Side-chain chemistry of a minibinder against a Methylobacterium FixH family protein

This site on a Methylobacterium FixH family protein poses a mixed chemical problem: a partner must meet a strand of small residues with open backbone groups, cover a neighboring hydrophobic patch, and accommodate the polar side chains at its rim. All structures here are modeled, so every binding effect is a prediction and not a measurement.

Target sequence: MGTGVALASSFSRGSSDPYAFELVEREVKQGYGTTILVRLVDERTGKVVPDAVLFISRIDMSPHGMAAMTAPLELQADTMPGYYRFETDLSMEGAWALTLAAKIPGHPNPIQRRLVLQAVP

Starting binder sequence: DNGRLESMVVDEVVTDDSTTITVTFTYENGDVYIVTIILDKDGDFVSVTVIDKDGVVRTFDEKENVTVWLNEELGSLYIFVNDKLTIRIR

Co-folded model of the target and the binder:
């Protein structure tokens, strides 16, 4: 269970959730100063969602059973709307799970997604 | 944030007229947050009240667009009022 659940909403029930976070590259360099680039897409239209606000970002090695192995994520201010560029330090090669949650204006429930990327030499 | 979470307890009381959901966060340092959500008989949102660690009470009701979102895995709760993150408990 890696997702949040809405306990109450004042205006939407039963709406489907057409949003996806996408890694621009699924393989990134293991090491110091690694860049991770993600975009948020409305799958109904194929368009980037430019005005969502991230309020959870976390990366860890839970795919290897090491959920306590985390890394800093530094969101960079110089991204295009709907793109999120992080700088991080990935201490180990292997699979890292990136958990992101965002609030999209006009959409009652926040979204949360888990993406898996590979740290390679 | 509030340090290490000791417990998060969700309680639900259903009556003919309403549903009350109470989420209580207790932290190892003794801090306590209480979130009380009231839904009407049809399950529609009526209000949410937050009592913070200092006993300060905030209430938001159906006059605004309110979302109360619980992340059980992280033990955190978020309240958005008119799309703005207004309360964060973590």
């Amino acid at each position: 269970m890696g997702t949040g659940v809405a306990l109450a909403s004042s205006f939407s029930r039963g709406s489907s959730d057409p949003y996806a976070f996408e890694l621009v590259e699924r393989e990134v360099k293991q090491g110091y100063g690694t860049t991770i680039l993600v975009r948020l897409v409305d799958e109904r239209t194929g368009k980037v969602v430019p005005d969502a606000v991230l309020f959870i970002s976390r990366i860890d090695m839970s795919p290897h059973g090491m959920a306590a192995m985390t890394a800093p994520l530094e969101l960079q201010a110089d991204t295009m709307p709907g793109y999120y560029r992080f700088e991080t330090d990935l201490s180990m090669e292997g699979a890292w799970a990136l958990t992101l949650a965002a609030k999209i204006p006009g959409h009652p429930n926040p979204i949360q997604r888990r993406l898996v990327l590979q740290a390679v030499p | 944030d509030n340090g290490r979470l000791e417990s998060m307890v969700v309680d639900e009381v259903v009556t003919d007229d309403s549903t009350t959901i109470t989420v209580t966060f207790t932290y190892e340092n003794g801090d306590v947050y209480i979130v009380t959500i009231i839904l009407d008989k049809d399950g529609d949102f009526v209000s949410v009240t937050v009592i913070d660690k200092d006993g300060v009470v905030r209430t938001f009701d159906e006059k605004e667009n309110v979302t109360v979102w619980l992340n059980e895995e992280l033990g955190s709760l978020y309240i958005f009022v008119n799309d703005k993150l207004t309360i964060r408990i973590r």

In the starting design, the sixth strand of the 90-residue binder pairs with target V5 through S10. Binder W69, Y78 and F80 gather around target F55, and binder D83 forms a salt bridge with target K103. Mutations always refer to the binder, and each candidate derives from the working design, the best so far.

Benchmarked against the working design, L70I/R88E ranks lower for predicted binding. I70 still touches target L7 but loses the backbone hydrogen bond to target V5, and the binder shifts, giving up contacts with target S10. Position 88 only grazes target F55 in either form. Branching near the backbone at 70 may disturb strand pairing, although neither mutation is isolated.

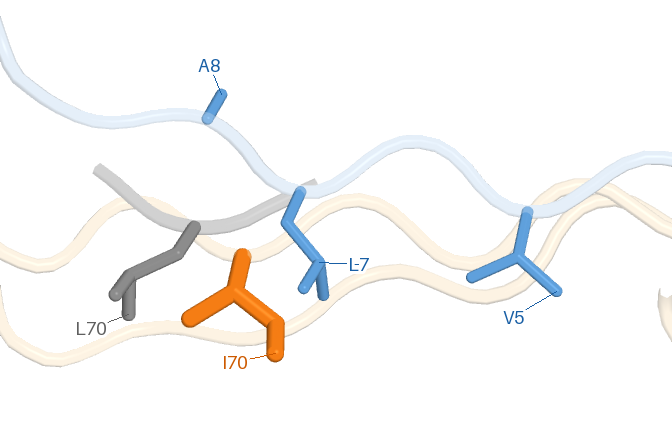
L70I beside target V5, L7 and A8, with the old side chain gray, the new one orange and target residues blue. These views use one predicted model apiece and draw its polar contacts as dashes; the description keeps to bonds found in a majority of the models.

For Y78W, the model expects binding to fall sharply. Y78 lies against target F55 and I56, whereas the candidate has no reliable placement on the target. The larger indole, which also lacks the hydroxyl, may fit this patch poorly.

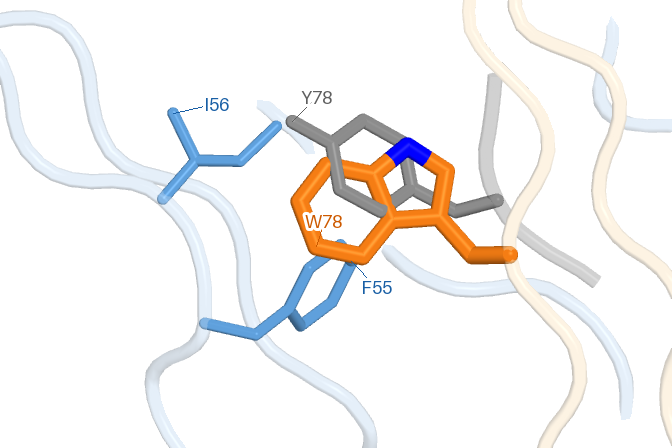
Y78W with target F55 and I56.

If W69H/E73I is made, predicted binding drops steeply, and the docking becomes uncertain. W69 spans target G4, V5, A6, F55, I56, P110 and Q112, while E73 merely brushes target T3. A smaller, more polar histidine plausibly covers this surface badly, but I73 may contribute.

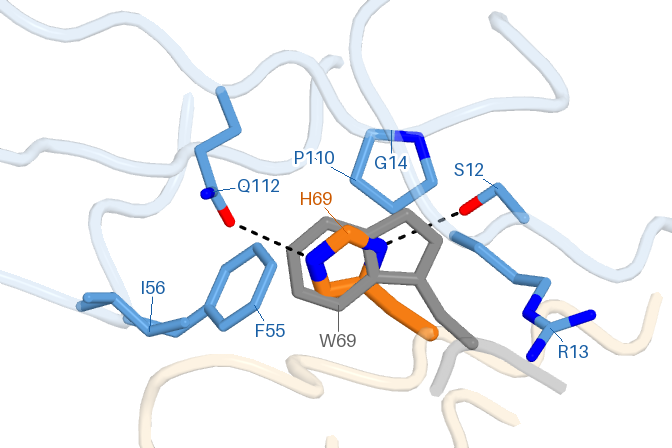
W69H with target residues including F55, I56, P110 and Q112.

Compared with the working design, I37W/Y78L ranks far lower for predicted binding, with no dependable complex. The pair adds bulk where I37 meets target L7 and removes the ring lying on target F55 and I56. Either could spoil the fit.

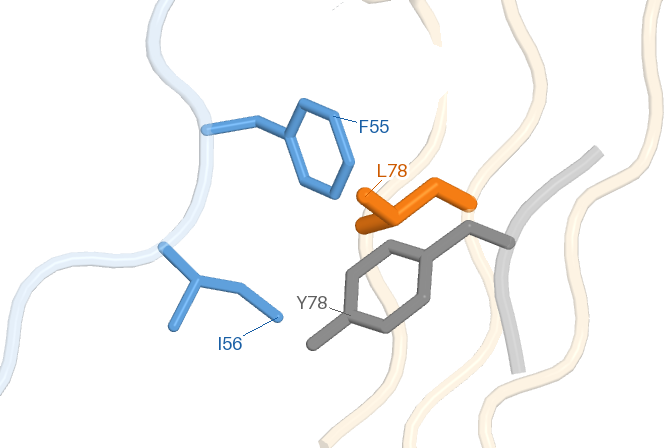
Y78L with target F55 and I56.

For D83L/R88K, binding is expected to fall greatly, and no bound arrangement is convincing. D83 pairs with target K103, rests on P105 and hydrogen-bonds to the G106 backbone. Leucine can make neither polar interaction, a likelier cause than the conservative swap at peripheral position 88.

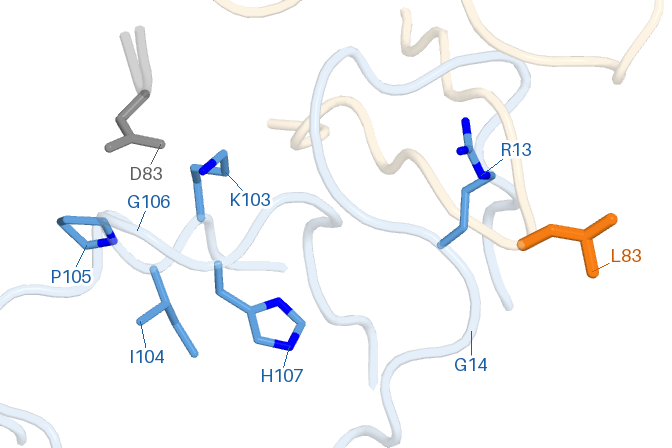
D83L laid onto the earlier design's pose, near target K103, P105 and G106.

With W69H/F80W, predicted binding goes far down, leaving the binder without a settled position. Both original rings contact target F55 and P110, and F80 also reaches target K103. Shrinking one while enlarging the other may break up their shared packing.

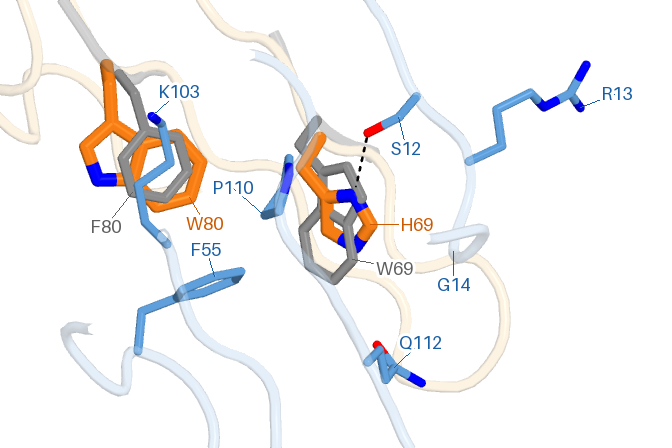
W69H/F80W with target residues including F55, K103, P110 and Q112.

Set against the working design, V9T/W69F ranks higher for predicted binding and takes its place. Binder position 9 has no stable target contact before or after. F69 retains target G4, A6, F55 and P110, while the backbone bonds of binder V66 move from target S10 to S9 and binder T67 gains target P110. A smaller hydrophobic ring may let the strand settle differently, though a contribution from T9 cannot be excluded.

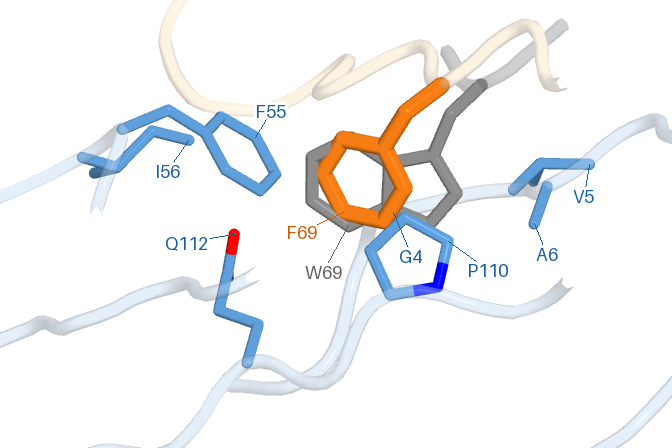
W69F with target G4, V5, A6, F55, I56, P110 and Q112.

For N71D/F80Y, the model expects a large loss of binding and finds no trustworthy pose. N71 hydrogen-bonds to target T3 and Q112 and touches I56, while F80 rests on target F55 and K103. Aspartate removes a hydrogen-bond donor and adds charge, and tyrosine brings a hydroxyl toward hydrophobic packing. Either may be costly.

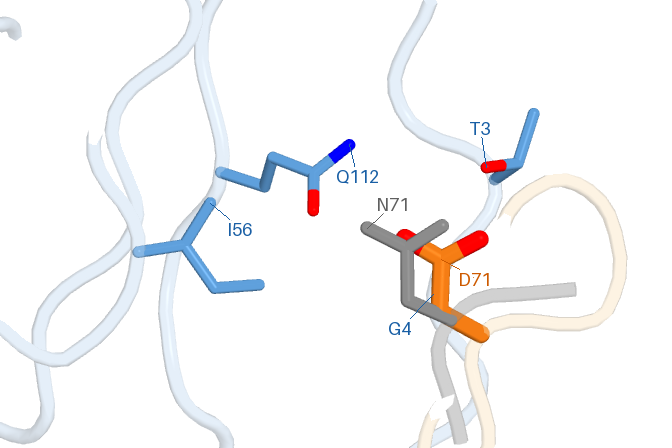
N71D laid onto the earlier design's pose, near target T3, G4, I56 and Q112.

If Y78W is made in the design carrying F69, predicted binding goes down. W78 keeps target F55 and I56, but the binder shifts and its V66 loses the backbone bonds to target S9. Binder L74 trades target R58 for I56, and binder G43 gains a bond to target R13. The indole seems to be accommodated at the expense of strand pairing.

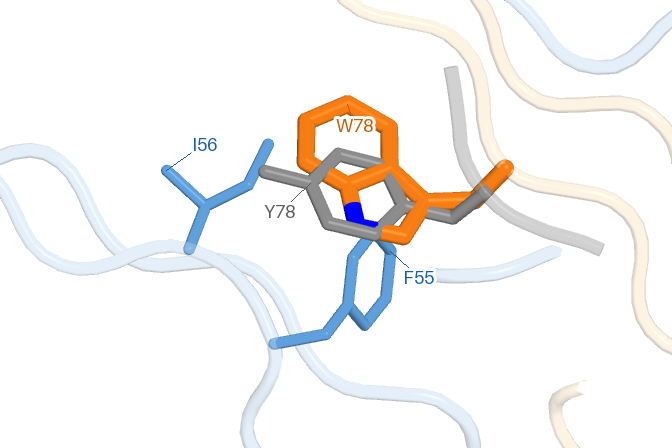
Y78W with target F55 and I56.

Benchmarked against the working design, V66I/N71Q ranks higher for predicted binding and is carried forward. I66 keeps a hydrogen bond to target S9, although their backbone-to-backbone bond is lost. Q71 gives up target T3, keeps I56, and now packs against Q112 as well as bonding to it. Binder F69 also gains target I56. The longer neutral amide may fit this rim better, but the two effects are not separated.

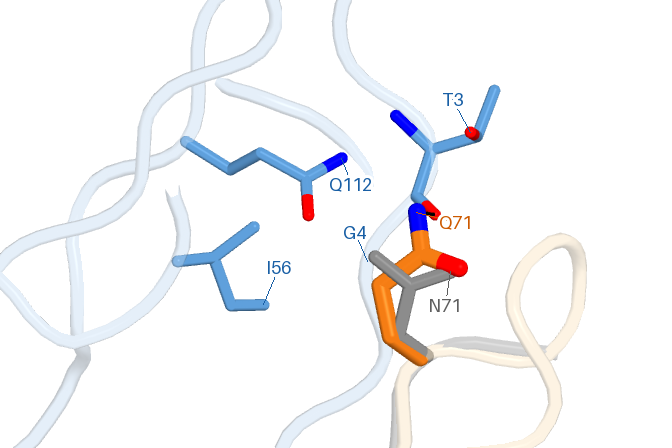
N71Q with target T3, G4, I56 and Q112.

For Y78W in this updated design, the model expects binding to fall sharply. The tyrosine's packing on target F55 and I56 gives way to an uncertain complex, so I66 and Q71 apparently do not help accommodate the indole.

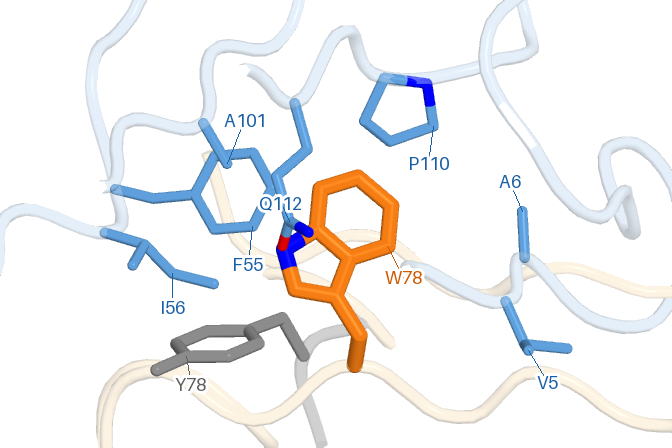
Y78W laid onto the earlier design's pose, with target residues including F55 and I56.

With T67F, predicted binding drops steeply and the placement is unreliable. T67 hydrogen-bonds to the backbone of target P108 and sits against P110. Phenylalanine removes the hydroxyl and probably crowds this proline-rich loop.

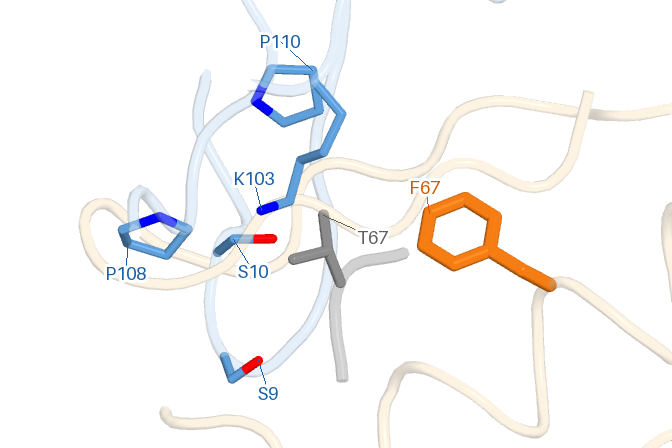
T67F laid onto the earlier design's pose, near target S9, S10, K103, P108 and P110.

Relative to the working design, E62K/Y78W ranks far lower for predicted binding, without a credible docking. E62 lies in a loop with no persistent target contact. Replacing the tyrosine on target F55 and I56 is enough alone to give such a loss, so the charge reversal cannot be judged.

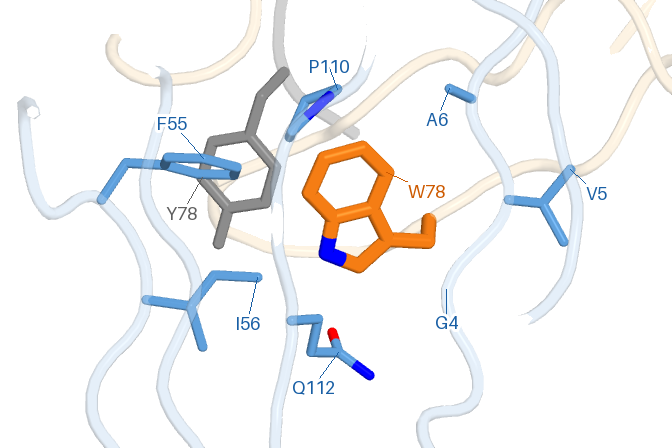
Y78W laid onto the earlier design's pose, with target residues including A6, F55 and I56.

For D44E/Y78W, binding is expected to fall greatly, again with no clear bound arrangement. Lengthening the loop residue D44, which does not regularly touch the target, fails to offset the likely penalty of tryptophan beside target F55 and I56.

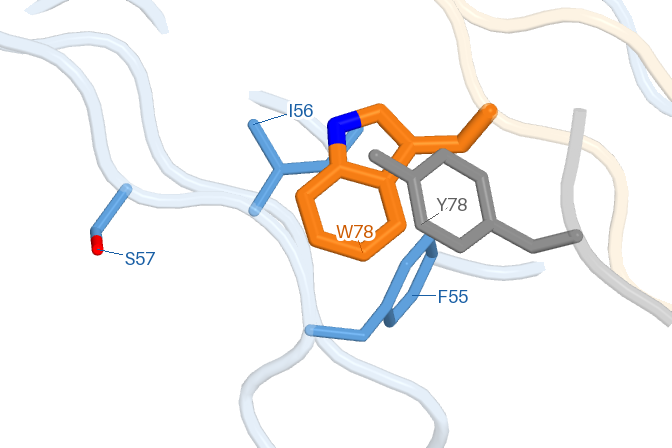
Y78W laid onto the earlier design's pose, near target F55, I56 and S57.

If I66Y/F80E is made, predicted binding goes far down and the complex is poorly defined. I66 bonds to target S9 through its backbone, and F80 covers target F55 and K103. Glutamate could in principle pair with that lysine, but it puts charge beside F55 in place of a ring. The bulk of Y66 may also interfere.

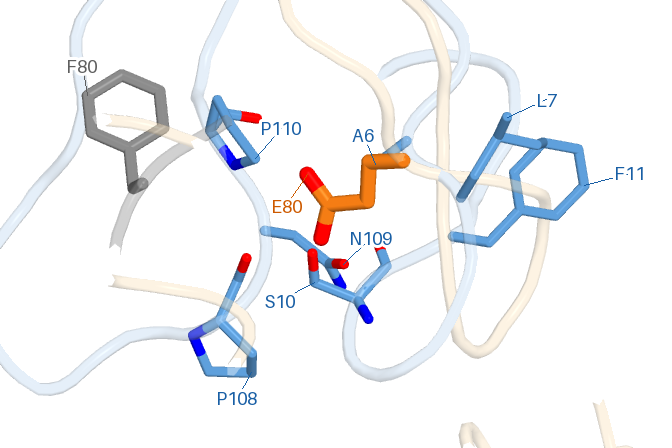
F80E laid onto the earlier design's pose, with target residues including A6, L7 and P110.

Compared with the working design, D1S ranks about equally for predicted binding and is not retained. Neither residue at this binder terminus makes lasting contact with the target.

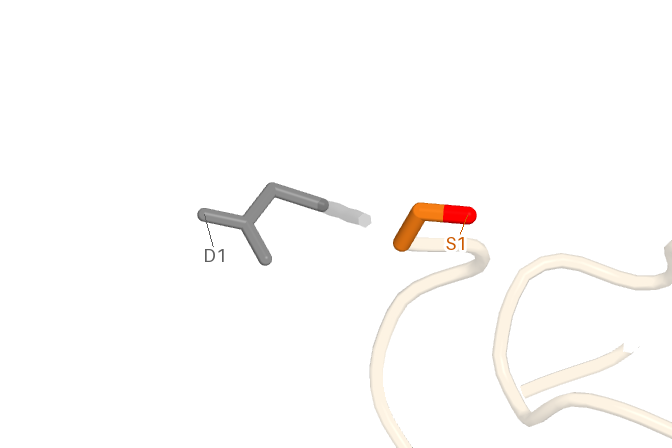
D1S, with the old binder laid onto the new pose and no target residue close enough to draw.

For F69Y, the model expects binding to rise, and the mutation is kept. Y69 preserves packing on target G4, A6, F55, I56 and P110, loses V5, and adds hydrogen bonds to the target G4 backbone and Q112. Binder L74 gains target I56, and binder F80 gains target V53. Tyrosine appears to suit a hydrophobic surface with polar partners at its edge.

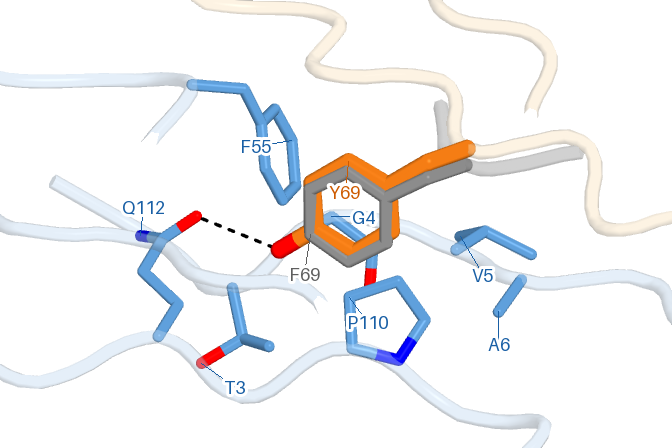
F69Y with target T3, G4, V5, A6, F55, P110 and Q112.

The best design overall carries V9T/V66I/W69Y/N71Q. Its predicted binding ranks far above that of the start, and its interface is modeled with confidence.

Final binder sequence: DNGRLESMTVDEVVTDDSTTITVTFTYENGDVYIVTIILDKDGDFVSVTVIDKDGVVRTFDEKENITVYLQEELGSLYIFVNDKLTIRIR

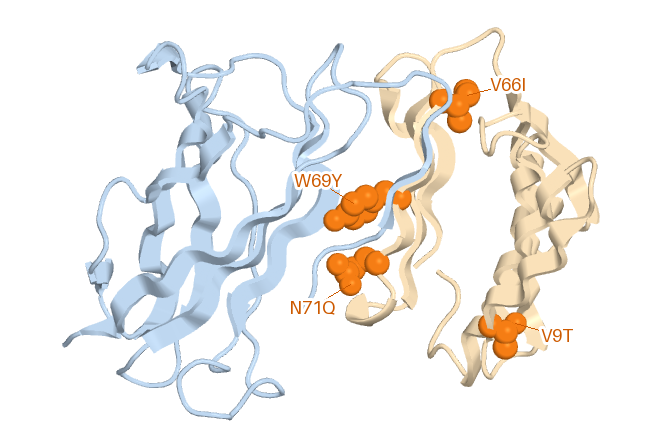
The final complex, with the target pale blue, the binder pale orange and side chains that differ from the start as orange spheres.

For this target, the predictions favor a binder strand whose positions 66, 68 and 70 pair with the backbone of target S9, L7 and V5, together with an aromatic cluster over target F55. Position 69 does best as tyrosine, combining packing with hydrogen bonds to target G4 and Q112, and the cluster is completed by binder Y78 and F80. At the rim, they favor a small hydroxyl side chain at 67 for the target P108 backbone, a neutral amide at 71 for target Q112, and aspartate at 83 for target K103.

The predictions argue most directly against tryptophan at 78 and phenylalanine at 67. Histidine at 69, isoleucine at 70, aspartate at 71, leucine at 78 or 83, and the replacements tried for F80 also look unfavorable, though each is seen only alongside a second mutation.